A phenylalanine, set in a loop just past the end of a strand, marks one end of the binding site on the UbiC transcription regulator-associated domain protein from Enterocloster. A patch of leucine and methionine lies toward the other. All structures and binding outcomes here come from computational prediction, and none has been measured.

Target sequence: MSEITYRDPLFIQIREVIRSKIESGEYPPGTTIPSELDLAEMYGVSRLTIRTAIDALVYEGLLRRIQGKGAYVTEPKLNYSPEVFGGFRQNVNGKNIRFSSKVLYKTARPADTSFSHILGIEPEDDIYYIKRLCYTDGVPFMLNKLYIPCRLLPQFDEIDLNVFQPYEVYSMYGLNVRTVEQKLDLAYLHHTDCNKLGIDPGIAVMCFECTSRLQDGTAVEYSKSYARGDMCNYSIRFQQSPRS

Starting minibinder: MSDDNKKTYELEMKKGGRTYRVTLDIEPSDPGIAVSVVKKSDSDGDTSAGITIINDAPPDDPDLEFNVSLILEELD

Folding the sequences together gives this model.
């Protein structure tokens, strides 16, 4: 599917009305919202307009479609705290530092021997491989490679990683990370990657290998990252389930 | 007023014949977050560090959040 269809500004208005009702609790977490037909009648718009608004909210992770039941409001266990990676000059208390990323490459492929061992899956099992260039306030600071078992996240392929961070998506799917194992190394990058980060090839960068696991030891993500500069700042948030 | 609810780890690391100091600061320090840091050397004398961070508490709090600062300084 190669087309992005924008019907008109009306779907944006509807999207924001539904978002507001989710945020206020008028549509409580874990419940369905009204059907597309009911919403179209309520707001006097086409069913396609409603579907476009709902699809956007599903893409954002505020709604989840369940076949035969409609769209469910996700539980408010999704805690939005962007990890902030940056140099020392970017670590300012109370400042909204804007993390963003650009996907350079994204595919699904077999894990093969190396990644099957790391992720605790079979070599023929598929993983998503995603390479990203990450920015703080528009300045590139990190090259990031993600390896994620496809089986854990069947809709992940359709989620816009320029908008959502992977950690937010894991929470929506009930994949609550309990353990973060990191291996810190130092590396010198090829000049091509140095150019992407705006650094000299002779400067060592921080190389992070990170594995995130559930309580039962299941690996959700393996990542390898190369961060420019001589310091990094980031936040780690372990999300709790709000079921009680 | 000085102090801290910050936990600091300092490591001396080597890469390509050069020596670096890596400072890891975790703030705020939370007793429900377990941190383990293990340094390892390879046959060339290069070093790496394993850092394991575990949410070890089943807290009533909605979330546990902390910041990690890593500073790399070449020595000499």

The binder has 76 residues, and every higher number below belongs to the target, including that phenylalanine, Phe238. Binder strand 4 pairs with the target's backbone from Arg178 to Leu184, and strand 5 with Cys232 to Ile236. Each mutant is made from and compared with the template, the best design so far.

What does D56E do in the binder's loop after strand 4?

Prediction: Computed affinity hardly moves. Asp56 only grazes Arg178, and the longer glutamate finds no lasting partner, so the starting design remains the template.

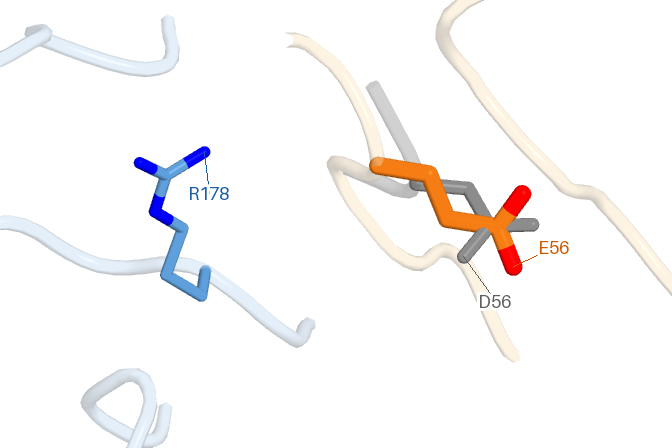
D56E beside Arg178, with the old side chain gray, the new one orange and target residues blue. These views use one predicted model apiece and draw its polar contacts as dashes; the description keeps to bonds found in a majority of the models.

How does I71V, on strand 5, fare?

Prediction: Modelled binding is about the same. Ile71 brushes Met206, Asp230 and Met231, while valine has no steady contact. There seems to have been little to lose.

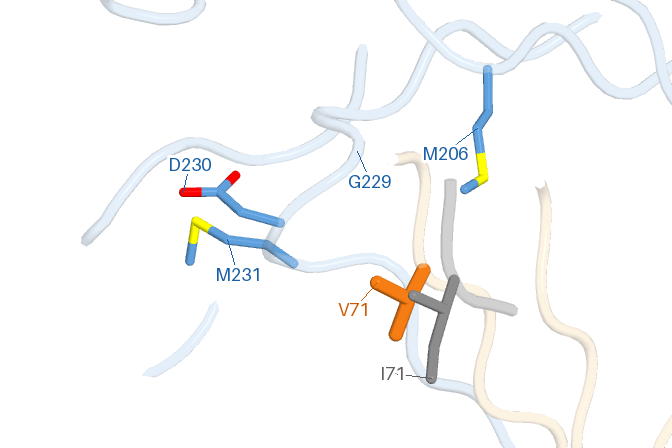
I71V with target residues Met206, Asp230 and Met231.

Does L11F, on strand 1, make a difference?

Prediction: The predicted affinity holds level. Neither leucine nor phenylalanine keeps in contact with the target, though the binder's Met13 now rests against Asp185.

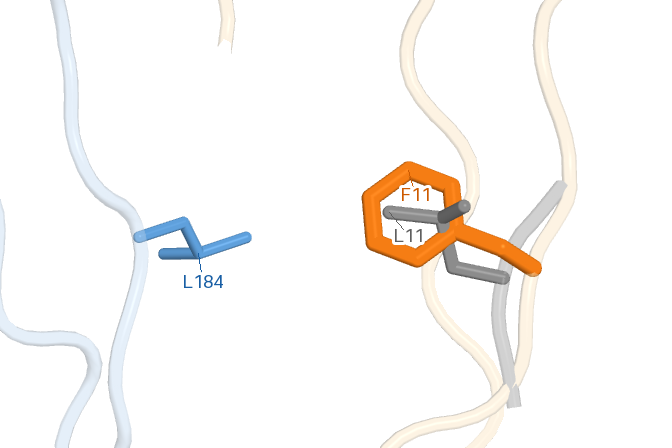
L11F with the target's Leu184.

What follows from N67L, on strand 5?

Prediction: Computed affinity falls sharply. Asn67 hydrogen-bonds to Ser235, and the mutant has no reliable docked position. Leucine is similar in size but has no amide, so losing that bond is a plausible cause.

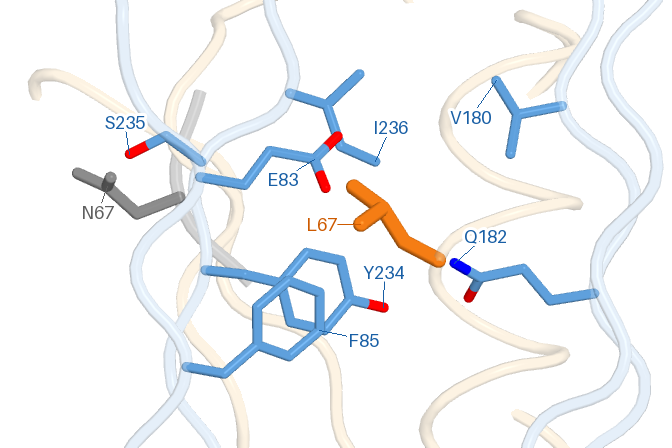
N67L laid onto the template's pose, near Tyr234, Ser235 and Ile236.

What happens with I51N, on strand 4?

Prediction: Modelled binding is much weaker, and the binder cannot be placed with confidence. Ile51 bonds to Gln182 through its backbone, as asparagine also could, so that contact does not explain the loss. Isoleucine's branched, nonpolar side chain may help hold the strand in shape.

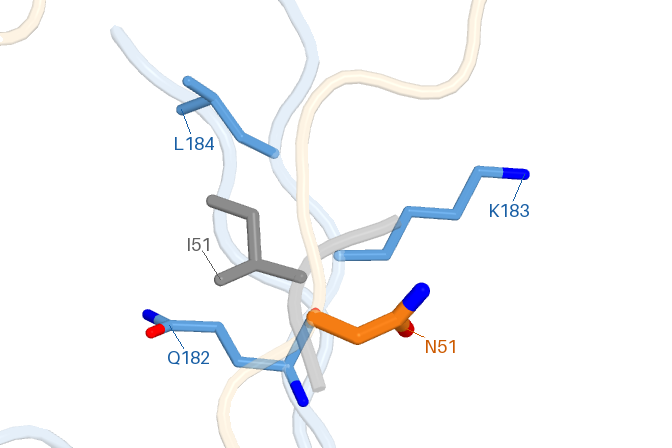
I51N with target residues Gln182, Lys183 and Leu184.

How does strand 5 take the substitution L72Y?

Prediction: There is little change in predicted affinity. Leu72 lies against Leu186 and Met206. Tyrosine keeps both, reaches Val205, Gly229 and Asp230, and hydrogen-bonds to the backbone of Ala204 and Gly229. Elsewhere, binder Ile33 leaves Phe238 and Leu70 leaves Tyr234, which may offset the gains. The template keeps leucine.

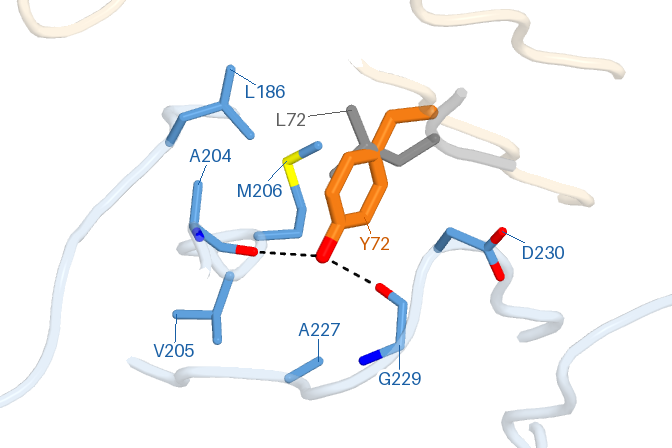
L72Y among Leu186, Ala204, Met206, Gly229 and Asp230.

Back on strand 4, what does I51K do?

Prediction: Computed affinity falls steeply. No dependable pose remains to show the pairing with Gln182. Lysine and asparagine are both polar and lack isoleucine's branch next to the backbone, and either difference could matter.

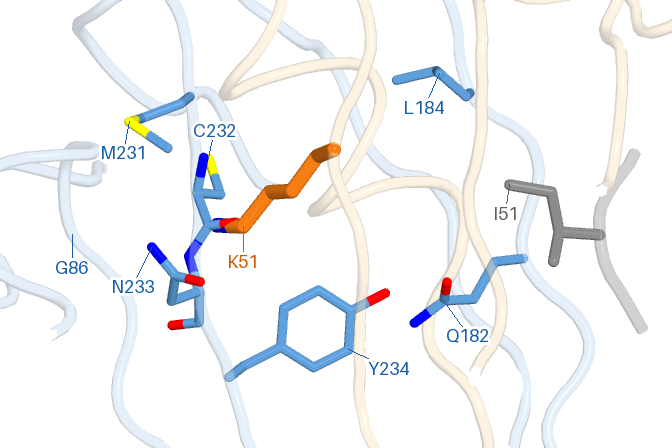
I51K overlaid on the template's pose, with Gln182, Leu184 and Tyr234.

What is the effect of N67V?

Prediction: The mutant's predicted binding is far weaker, and its placement is uncertain. Valine generally suits strands but, like leucine, offers Ser235 no side-chain hydrogen bond. Together the two mutants suggest that this position needs its polar group.

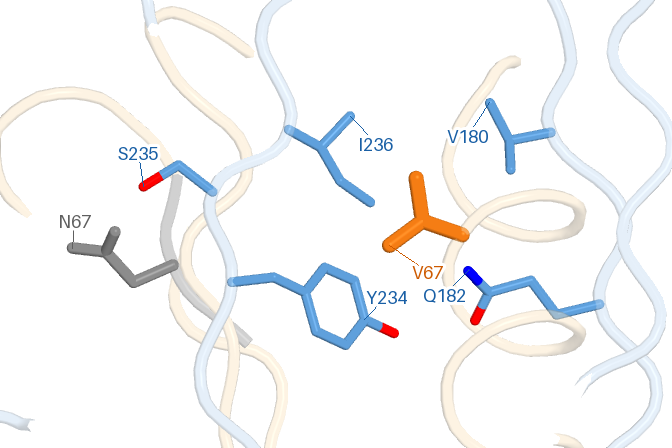
N67V laid onto the template's pose beside Ser235 and its neighbours.

How does T52I, on strand 4, compare with the template?

Prediction: The two have similar predicted affinity. Thr52 skims Thr179, Val180 and Glu181, whereas isoleucine settles against Glu181. Other contacts shift both ways, with Leu184 gaining binder Ile51 and losing Met13. The substitution is not kept.

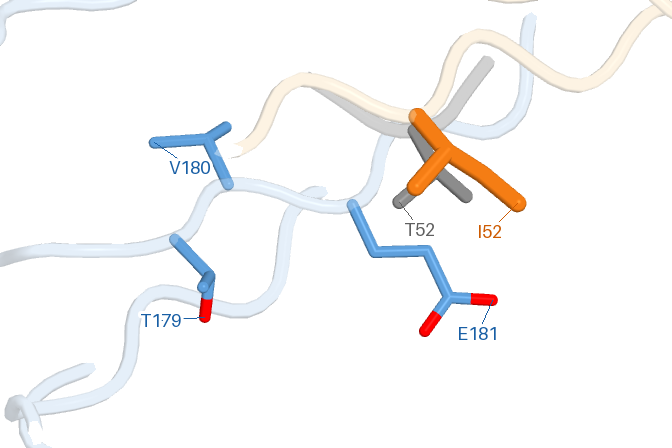
T52I opposite Thr179, Val180 and Glu181.

What comes of L72R?

Prediction: Modelled binding is weaker, with no trustworthy pose. Leucine's partners, Leu186 and Met206, are hydrophobic, and a patch that accepts tyrosine probably accommodates a charge less easily.

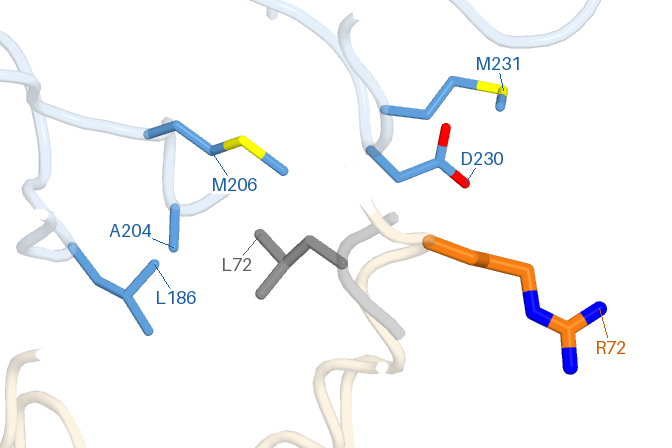
L72R superimposed on the template's pose, near Leu186, Met206 and Asp230.

What does K15D do on strand 1?

Prediction: Computed affinity falls a long way, and the docking becomes uncertain. Lys15 lies along Leu186 and hydrogen-bonds to its backbone. Aspartate is short and cannot donate such a bond, so it probably fills neither role.

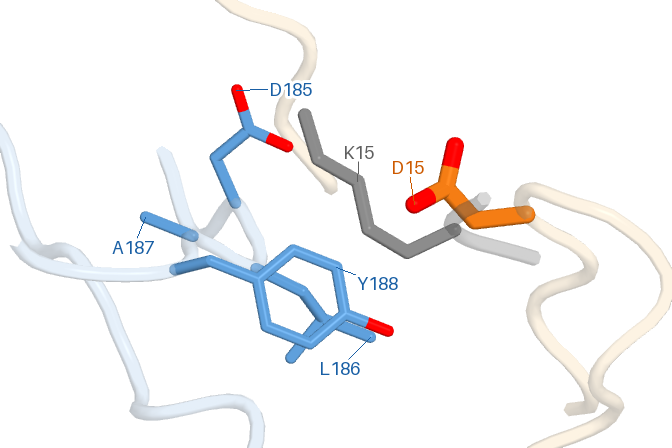
K15D laid onto the template's pose, with Asp185, Leu186 and Tyr188.

Does N55Q, at the end of strand 4, change anything?

Prediction: Modelled binding stays much as it was. Glutamine retains asparagine's backbone pairing with Arg178 and its contact with Phe238, but drops the other Arg178 contacts. Binder Lys15 gains a hold on Tyr188 while Leu64 loses its backbone bond to Phe238, perhaps an even trade. Asn55 stays.

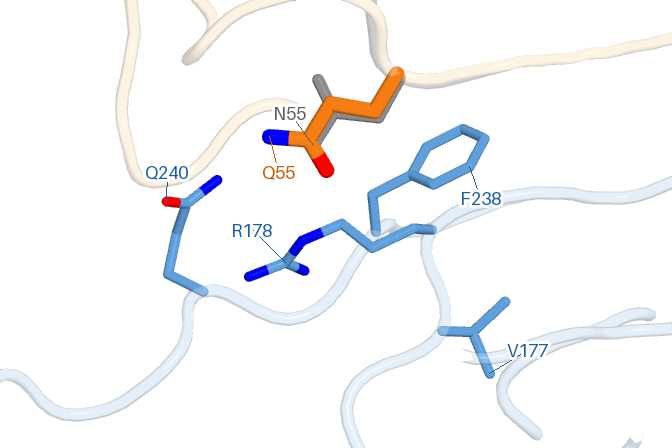
N55Q near Arg178 and Phe238, with the old binder laid onto the new pose.

How does L72A turn out?

Prediction: The predicted affinity falls. Alanine still touches Met206 and makes a backbone bond with Gly229, but no longer reaches Leu186. With tyrosine tolerated and arginine disfavored, position 72 appears to want a large, uncharged side chain.

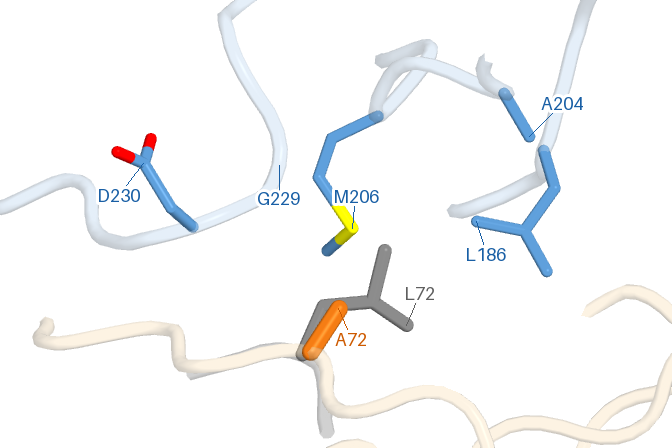
L72A with Leu186, Met206 and Gly229.

Nearby on strand 5, what does L70N do?

Prediction: Computed binding is much weaker. Leu70 sits against Met206, Phe208 and Tyr234 and pairs with the backbone of Cys232, whereas the mutant cannot be docked reliably. Burying a polar amide among those side chains is likely to be costly.

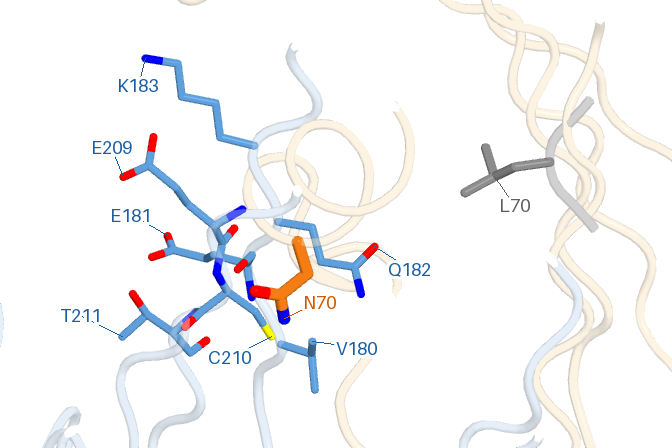
L70N overlaid on the template's pose, with Gln182, Glu209 and Cys210 among the residues drawn.

And what about L70A?

Prediction: Computed affinity rises greatly, and this mutant becomes the template. Alanine gives up Phe208 and Tyr234, keeps Met206 and the backbone bond, and nestles against Cys232. Along the same strand, Glu65 now touches Ser235, Ile71 touches Asp230 and Leu72 touches Ala204. A small side chain may let the whole strand seat better, without the polarity that asparagine brought.

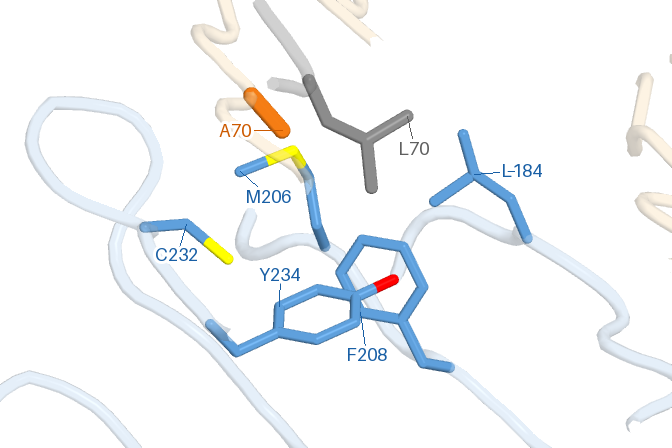
L70A among Met206, Phe208, Cys232 and Tyr234.

With Ala70 in place, what does G50K do on strand 4?

Prediction: Modelled binding is essentially unchanged. Gly50 scarcely meets Gln182, while lysine forms a salt bridge with Glu181. Binder Asn55 and Ala57 lose contacts with Arg178, and Glu65 with Ser235, possibly cancelling the benefit. Glycine is retained.

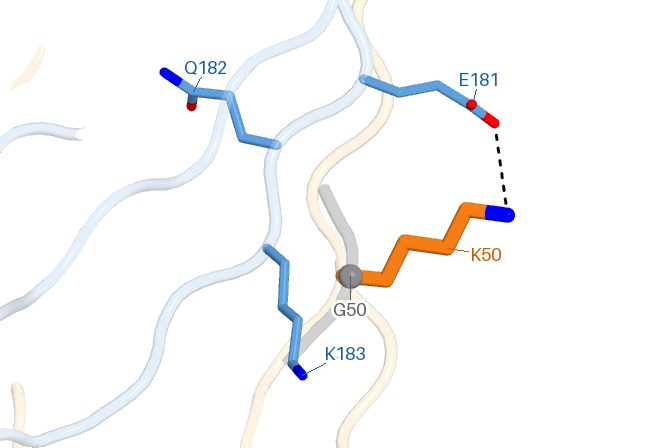
G50K with Glu181, Gln182 and Lys183.

How does I54T fare on the same strand?

Prediction: The predicted affinity stays about level, so the template stands. Ile54 leans on Thr179, which threonine only grazes, and some hydrogen bonding to Arg178 is lost nearby. These contacts appear to contribute little.

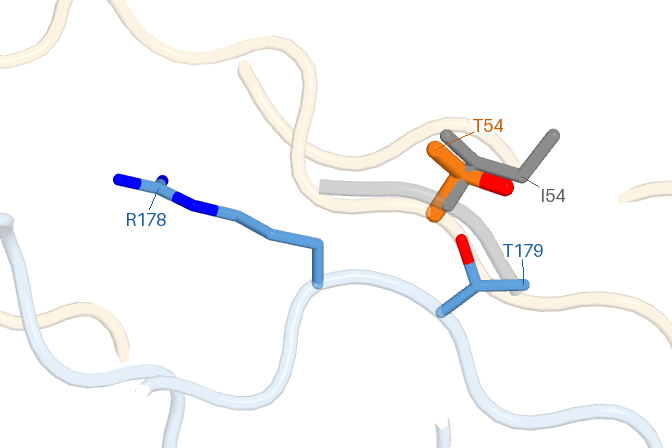
I54T beside Arg178 and Thr179.

What is the result of F66V, on strand 5?

Prediction: Modelled binding is stronger, and the substitution joins the template. Valine keeps the backbone bond with Ile236 but loses the ring's packing against it. Binder Asp56 gains a salt bridge with Arg178, while other contacts lapse, including that of Ile33 with Phe238. The contacts do not clearly explain the gain, though valine's preference for strands may steady the pairing.

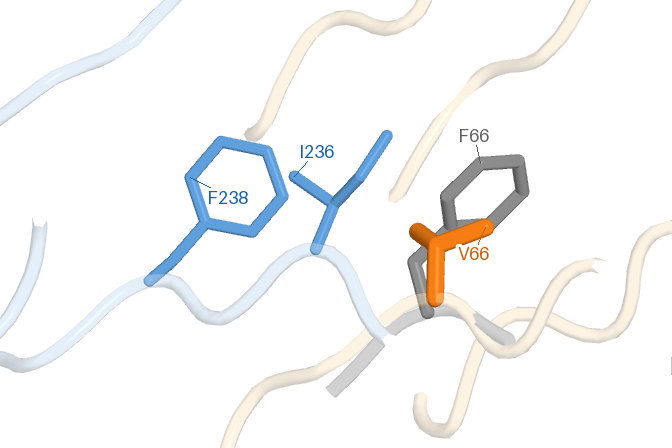
F66V with Ile236 and Phe238.

The best design overall carries L70A and F66V. Its predicted binding is far stronger than that of the start, and its interface is modelled with confidence.

Final sequence: MSDDNKKTYELEMKKGGRTYRVTLDIEPSDPGIAVSVVKKSDSDGDTSAGITIINDAPPDDPDLEVNVSAILEELD

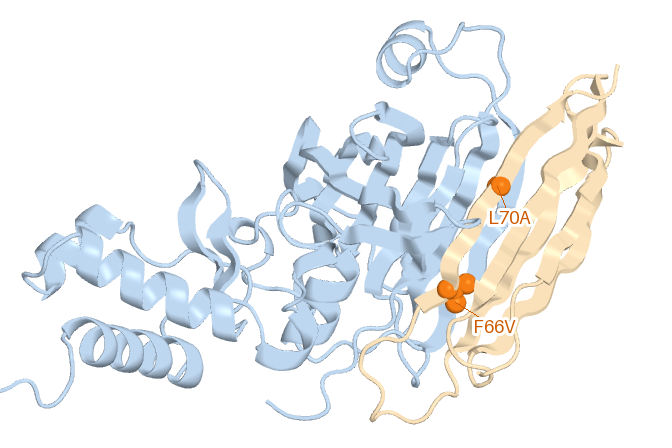
The final complex, with the target pale blue, the binder pale orange and the side chains changed by L70A and F66V as orange spheres.

For this target, the predictions favor a binder that pairs backbone to backbone along two strands. Binder positions 49, 51, 53 and 55 meet Leu184, Gln182, Val180 and Arg178, while positions 66, 68 and 70 meet Ile236, Tyr234 and Cys232. Ile53 and Asn55 rest against the target's Phe238.

On that frame, they favor isoleucine at 51, valine over phenylalanine at 66, and a small, nonpolar alanine at 70. Position 72 calls for uncharged bulk, leucine or tyrosine, to span Leu186 and Met206. The polar side chains to preserve are Asn67, for Ser235, and Lys15, for the backbone of Leu186.

They argue against asparagine or lysine at 51, aliphatic residues at 67, asparagine at 70, arginine or alanine at 72, and aspartate at 15. Positions 11, 50, 52, 54, 55, 56 and 71 each tolerate the substitution tried, and an added contact, even a salt bridge, does not by itself mean that predicted affinity rises.